Side chain changes in a nanobody designed against FliJ

The starting design is a 114-residue nanobody (VHH) modelled with all three CDR loops against a helical surface of the flagellar protein FliJ from Jeongeupia. The structures and outcomes here all come from computer prediction, so real binding could differ.

Target, possibly just one domain of the protein: MAKFRFEFLLEMAQEARERAVAAMSEAQAAEQGARDRLAQIRHYADEYRQRLTRSAQAGITVVQFRDYQLFLGKLDDATKQQAAEVARLAGETEAALARFAECEKKLKAYEALKTRHASQQSKLELAREQKLLDEFNSRRR

Starting nanobody: DVQLQESGGGLVQAGGSLRLSCAASGSINRFGFIGWWRQAPGKEREFVARIFLFLGTELADSVKGRFTISIDSAENTLALQMNRLKPEDTAVYYCFAFKDEGYWGQGTQVTVSS

Co-folded model of the target and the binder:
């Protein structure tokens, strides 16, 4: 009864840890993807700011300046939106890491109980073997 | 230098559909934005729809729900699908692309009859 319940709880803890690892990996990948997109948007914003500077130095029309400001405005809005998405996903990664840490603690606790149980059984078996050996030797001599 | 060529204009009954195309001489995916403007007789040229690089689309309020803008990368064309056309949509439709400056096509006539 106690041995069956212990094995079931250990298996459940192992499965929970496995799921937590998968969830953590997914969260980290989503966060990295969002960070890559943020870097891409920032790169285009820098590119178009440089183009605007060069065009202004060469003489820029009012229509041309307006088109630059329109696109740069859209890039700024996208930067803000994507930065917020990165922050949200970073929070999800932190939550997944915390859950993994809890699952790891539980698994380690059950593993320690299993090791202690195995050690106690080994001590009992060695004691039996020594007793049987002592009985054998006393009969011979 | 960028060259833009519109096609697909014509005469259509109210409630009908047309699909406009704009072919570009350079890679269409490299523009900061690209889109459609229109000019009715006696009126100022007005914005219809545009696509911003990596950022999505924008449509004028008067055409939302009826017009769709898209890019066909394989054909290197910009498309404007116009559904449920109204006589008020009658105009010359111009393709416009912004890169380092603005580039205009020659225009294509769309006429919507009652």
């Amino acid at each position: 009864m106690a041995k069956f319940r212990f094995e079931f709880l250990l298996e459940m803890a192992q499965e929970a840890r496995e799921r937590a690892v998968a969830a953590m990996s997914e969260a980290q990948a989503a966060e990295q993807g969002a960070r890559d997109r943020l870097a891409q948007i920032r790169h285009y914003a820098d590119e178009y700011r440089q183009r605007l500077t060069r065009s202004a130095q060469a003489g820029i029309t009012v229509v041309q300046f307006r088109d630059y400001q329109l696109f740069l405005g859209k890039l700024d809005d996208a930067t803000k939106q994507q930065a917020a998405e990165v922050a949200r996903l970073a929070g999800e990664t932190e939550a997944a890491l915390a859950r993994f840490a809890e699952c790891e603690k539980k698994l380690k606790a059950y593993e320690a109980l299993k090791t202690r149980h195995a050690s106690q059984q080994s001590k009992l078996e060695l004691a039996r073997e020594q007793k049987l050996l002592d009985e054998f030797n006393s009969r011979r001599r | 230098d960028v060259q833009l060529q519109e096609s697909g204009g014509g005469l259509v009954q109210a409630g009908g559909s047309l699909r406009l195309s704009c072919a570009a001489s350079g890679s269409i995916n490299r523009f900061g934005f690209i889109g459609w403007w229109r000019q009715a007789p006696g009126k100022e040229r007005e914005f219809v729809a545009r696509i911003f690089l990596f950022l999505g689309t924008e449509l004028a309020d008067s055409v939302k729900g009826r017009f769709t803008i898209s890019i066909d990368s394989a054909e290197n064309t910009l498309a404007l699908q116009m559904n449920r056309l109204k006589p008020e949509d009658t105009a010359v439709y111009y393709c416009f692309a912004f890169k380092d400056e603005g580039y205009w096509g020659q225009g294509t006539q769309v006429t919507v009859s009652s």

Numbering runs sequentially along each chain, with no antibody scheme. In CDR1, Phe33 rests on the target's Asp67 and Leu70, and the Gly32 backbone hydrogen bonds to its Tyr48. CDR2 reaches from the target's Arg37 and Tyr44 across to Leu70, Phe71, Lys74 and Leu75, with the binder's Glu58 forming a salt bridge to Lys74. CDR3 covers the target's Tyr48, Gln64, Asp67 and Tyr68. Each design is compared with the reference, the best design up to that point, and every change is in the nanobody.

The first design changes Phe52 to Asn and Leu55 to Phe, both in CDR2. Predicted affinity falls sharply. In the reference, Phe52 lies against the target's Leu70 and Lys74, and Leu55 against Phe71, Lys74 and Leu75. The variant cannot be placed reliably, and either change could be responsible.

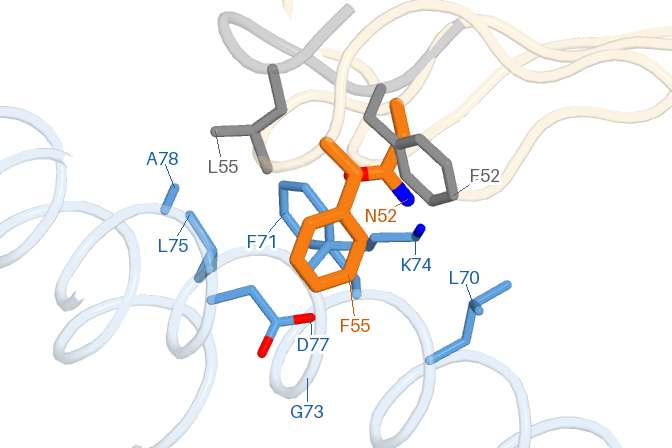
Phe52 to Asn and Leu55 to Phe, overlaid on the reference pose near the target's Leu70, Phe71, Lys74 and Leu75, with old side chains gray, new ones orange and target residues blue. Here and below, any dashes link polar atoms that lie close in one sampled model; some don't hold up in repeat predictions, and the text doesn't count them.

Changing Leu55 to Phe alone has a strongly negative predicted effect. Again no dependable pose emerges, so this change is enough to do the damage. A rigid ring may be too bulky for the spot that leucine occupies against the target's Phe71, Lys74 and Leu75.

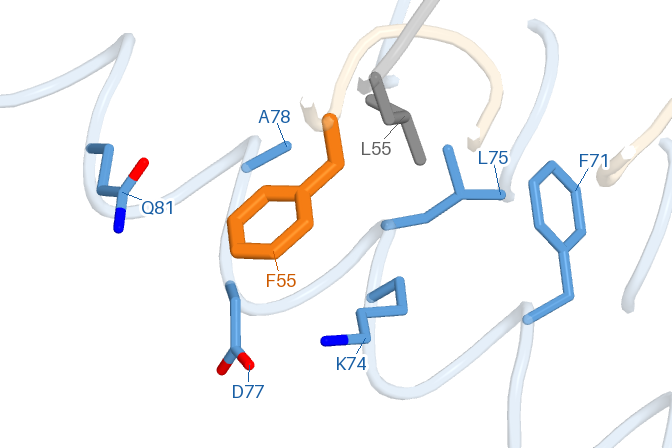
Leu55 to Phe beside the target's Phe71, Lys74, Leu75 and Ala78.

With Phe54 to Leu in CDR2, predicted affinity rises. The backbone hydrogen bond to the target's Arg37 and the contact with Tyr44 both remain, and leucine also reaches Gln40 and Ile41. Its branched side chain probably settles into this helix surface better than a flat ring does. This design becomes the reference.

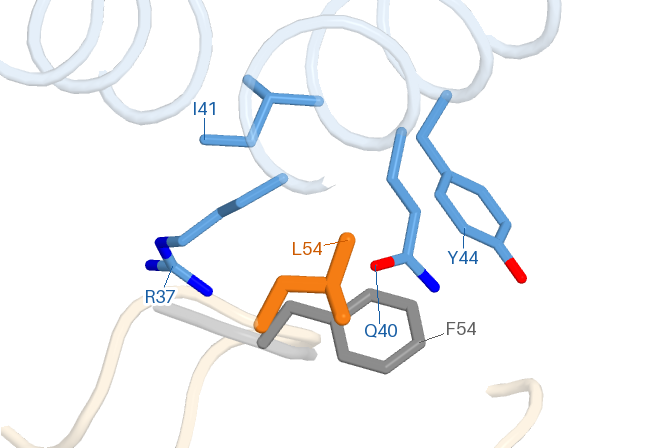
Phe54 to Leu with the target's Arg37, Gln40, Ile41 and Tyr44.

Next comes Asp100 to Ile in CDR3, and predicted affinity falls a long way. Both residues make a backbone hydrogen bond to the target's Tyr68, so the contacts don't explain it. One possibility is that an acid suits the neighborhood of the target's Arg51 better than a hydrocarbon does.

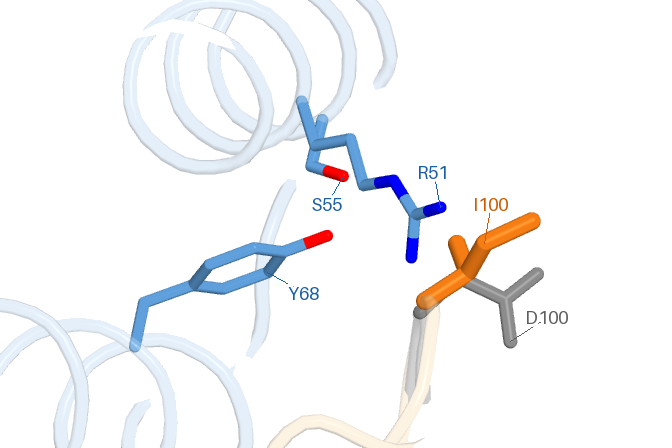
Asp100 to Ile near the target's Arg51, Ser55 and Tyr68.

For Phe96 to Ile, at the base of CDR3, the predicted effect is very negative. Phe96 only grazes the target's Asp67, yet without it the binder's position becomes uncertain. So faint a contact hardly accounts for that, and the ring may instead be supporting the nanobody's own loops.

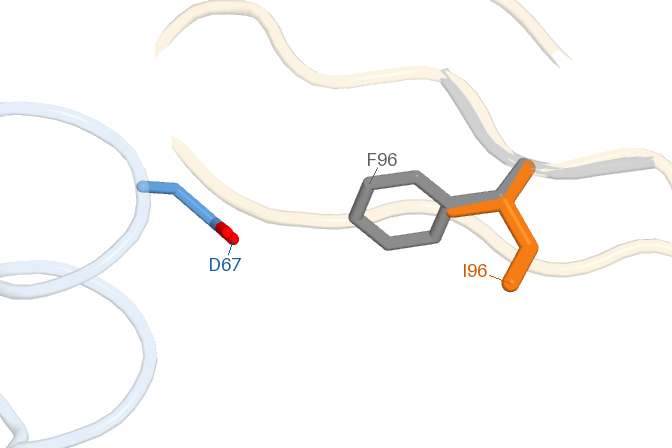
Phe96 to Ile, overlaid on the reference pose by the target's Asp67.

Another design pairs Phe33 to Trp in CDR1 with Phe52 to Tyr in CDR2. Its predicted affinity falls. Trp33 keeps the contacts with the target's Asp67 and Leu70 and adds Phe71, while Tyr52 keeps Phe71 and Lys74 but loses Leu70. Elsewhere, the binder's Leu53 comes off Phe71, and its Lys99 loses a backbone hydrogen bond to the target's Arg51. The larger side chains may crowd the same patch, though their effects can't be separated.

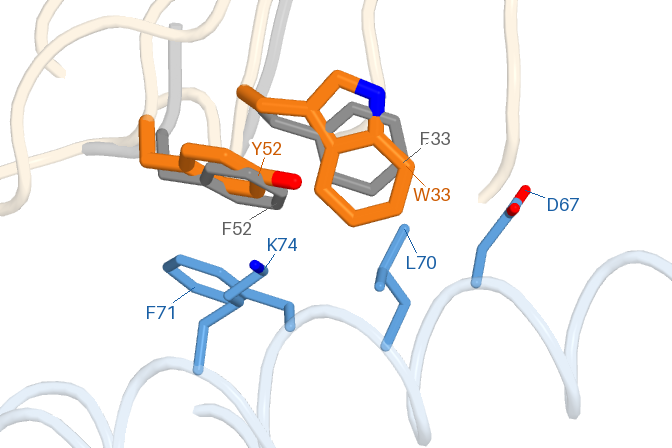
Phe33 to Trp and Phe52 to Tyr with the target's Asp67, Leu70, Phe71 and Lys74.

When Phe52 goes to Gln, predicted affinity falls steeply. The reference ring lies across the target's Leu70, Phe71 and Lys74, whereas the glutamine variant has no trustworthy pose. A polar amide is probably poor cover for this greasy surface, which includes the hydrocarbon stem of the lysine.

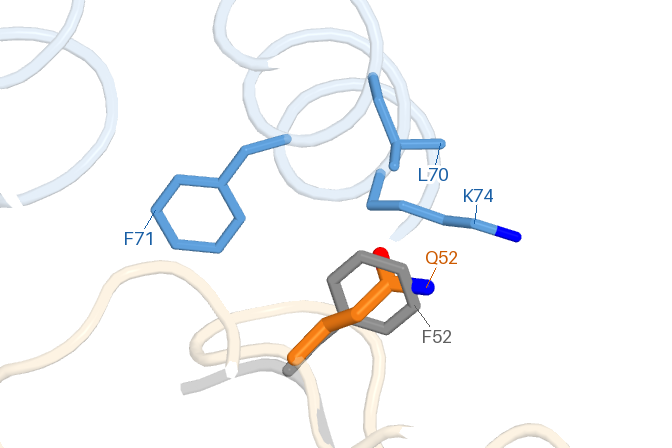
Phe52 to Gln, overlaid on the reference pose with the target's Leu70, Phe71 and Lys74.

Phe98 to Trp in CDR3 has a large negative predicted effect. Phe98 nestles among the target's Tyr48, Asp67 and Tyr68, and with tryptophan there the arrangement of the complex is unclear. The site may lack room for a double ring.

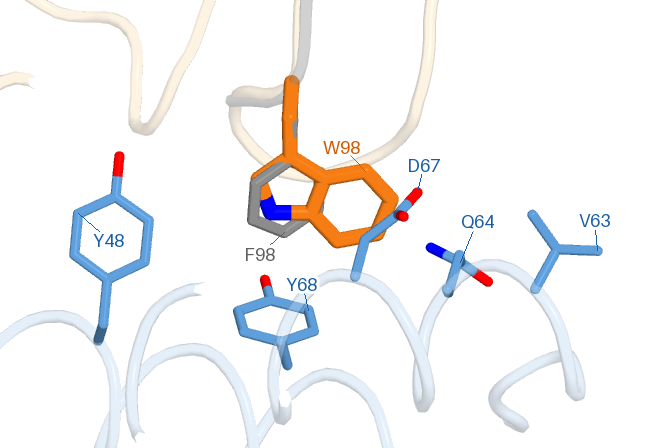
Phe98 to Trp, overlaid on the reference pose among the target's Tyr48, Gln64, Asp67 and Tyr68.

Two CDR1 changes follow, Phe31 to Tyr and Phe33 to Val, and predicted affinity falls heavily. Phe31 merely brushes the target's Tyr48, while Phe33 sits on Asp67 and Leu70. The variant yields no convincing pose. Valine may be too short to stand in for that ring, but the tyrosine could contribute too.

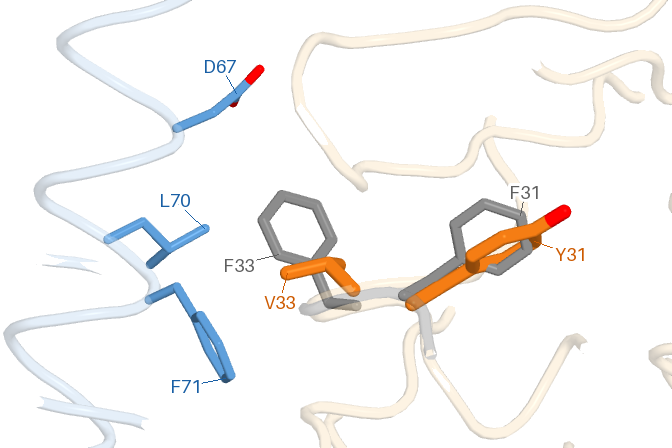
Phe31 to Tyr and Phe33 to Val, overlaid on the reference pose near the target's Asp67, Leu70 and Phe71.

Combining Leu55 to Val in CDR2 with Lys99 to Arg in CDR3 gives a positive predicted effect. Valine holds leucine's contacts with the target's Lys74 and Leu75, and the binder's Phe33 now reaches Phe71. Arg99 gives up lysine's backbone hydrogen bond to the target's Arg51 and puts a positive charge near that arginine, which would normally be unfavorable. A compact residue at 55 may let the loops seat better, consistent with the phenylalanine result there, but neither change is tested alone. Both carry forward in the new reference.

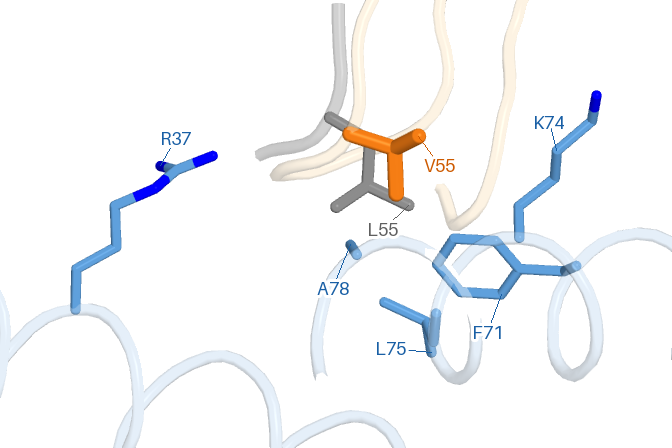
Leu55 to Val with the target's Phe71, Lys74, Leu75 and Ala78.

With Phe98 to Tyr, predicted affinity falls drastically. Only a hydroxyl is added, yet the fit against the target's Tyr48, Asp67 and Tyr68 gives way to an unreliable pose. Together with the tryptophan result, this suggests a snug site that accepts neither extra bulk nor a polar tip.

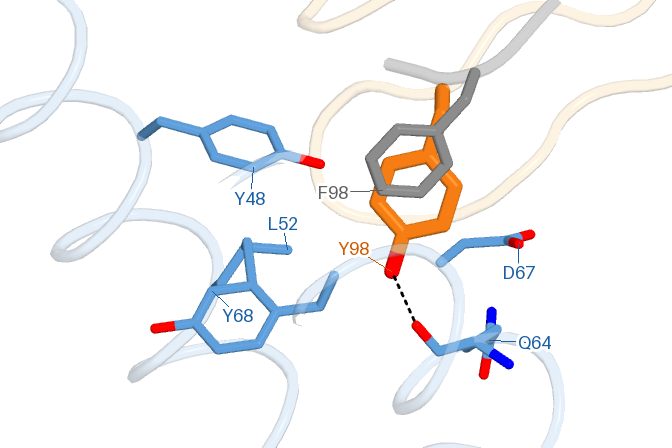
Phe98 to Tyr among the target's Tyr48, Leu52, Asp67 and Tyr68.

Changing Leu54 back to Phe is negative for predicted affinity. The ring keeps the backbone hydrogen bond to the target's Arg37 and touches Gln40 and Tyr44, but loses Ile41. In both comparisons only leucine reaches Ile41, so that contact is a plausible source of its advantage.

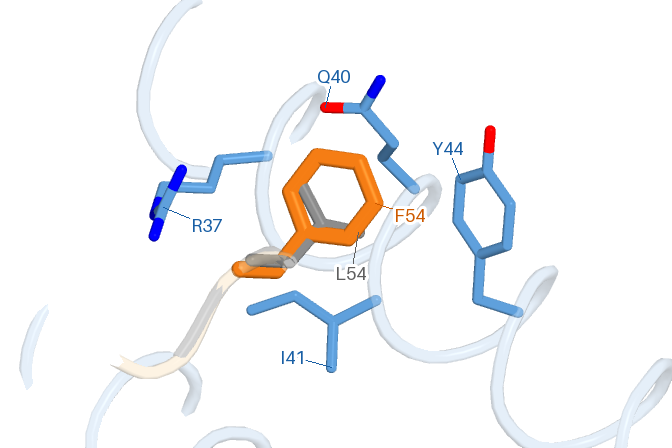
Leu54 to Phe with the target's Arg37, Gln40, Ile41 and Tyr44.

Glu101 to Leu in CDR3 leaves predicted affinity essentially unchanged. Either side chain leans on the target's Gln64, so the charge seems to matter little here. The reference keeps Glu101.

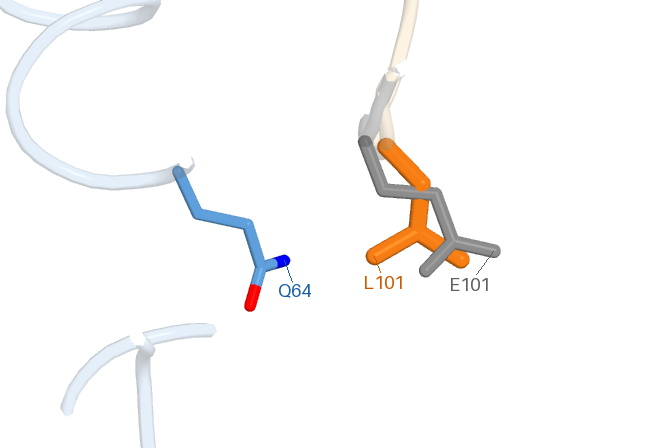
Glu101 to Leu next to the target's Gln64.

The predicted effect of Arg50 to Gly in CDR2 is severely negative. Arginine has only a glancing contact with the target's Leu70, and glycine makes no consistent contact, but the whole binder shifts. Its Gly32 loses the hydrogen bond to Tyr48, and its Phe33 leaves Asp67 and Leu70. The binder's framework residues Trp37 and Phe47 now meet the target's Lys74, and Val55 meets Ile41. Arg50 may brace the binding surface, which a flexible glycine could not do.

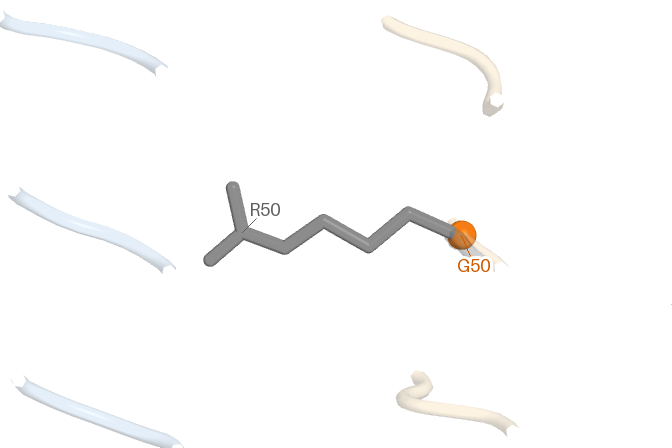
Arg50 to Gly, with the reference binder overlaid on the new pose and no target residue close enough to draw.

When Leu53 in CDR2 changes to Gln, predicted affinity rises. Glutamine stays on the target's Tyr44 and lets go of Phe71. In CDR3, Asp100 gains a salt bridge with the target's Arg51 and loses its backbone hydrogen bond to Tyr68, while Phe98 comes away from Tyr48. The benefit may therefore be indirect, from a small readjustment that favors the charge pair. This design becomes the reference.

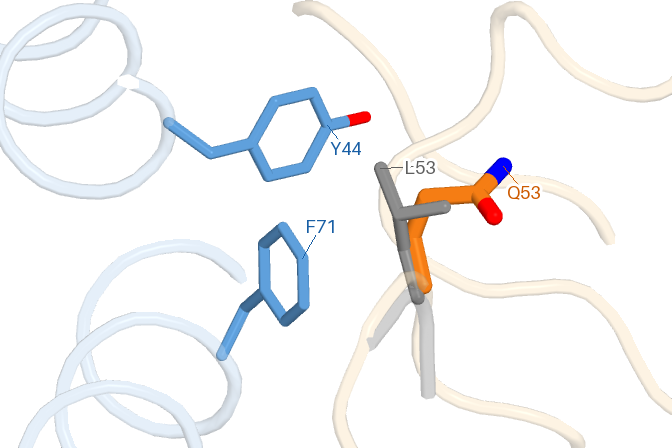
Leu53 to Gln with the target's Tyr44 and Phe71.

The best design overall carries Leu53 to Gln, Phe54 to Leu, Leu55 to Val and Lys99 to Arg. Its predicted affinity is far above that of the start, though the modelled interface is only moderately certain.

Final nanobody: DVQLQESGGGLVQAGGSLRLSCAASGSINRFGFIGWWRQAPGKEREFVARIFQLVGTELADSVKGRFTISIDSAENTLALQMNRLKPEDTAVYYCFAFRDEGYWGQGTQVTVSS

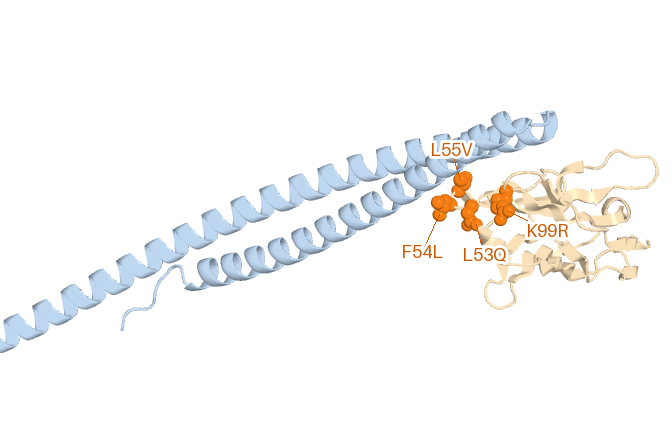
The whole final complex, with the target pale blue, the binder pale orange and side chains that differ from the start as orange spheres.

For this target, the predictions favor an aromatic core: the binder's Phe33 and Phe52 over the target's Leu70 and Phe71, and its Phe98 against Asp67 and Tyr68. Beside that core they favor aliphatic side chains, with Leu54 against the target's Gln40, Ile41 and Tyr44, and Val55 or the original leucine against Lys74 and Leu75. Polar Gln53 suits the contact with Tyr44. The binder's acids Glu58 and Asp100 pair with the target's Lys74 and Arg51, although only Asp100 is tested, and position 101 accepts either glutamate or leucine.

The predictions argue against phenylalanine at binder positions 54 and 55, glutamine at 52, larger rings at 98 and isoleucine at 100. They also favor keeping the binder's Arg50 and Phe96, which hardly contact the target but appear to hold the interface in shape.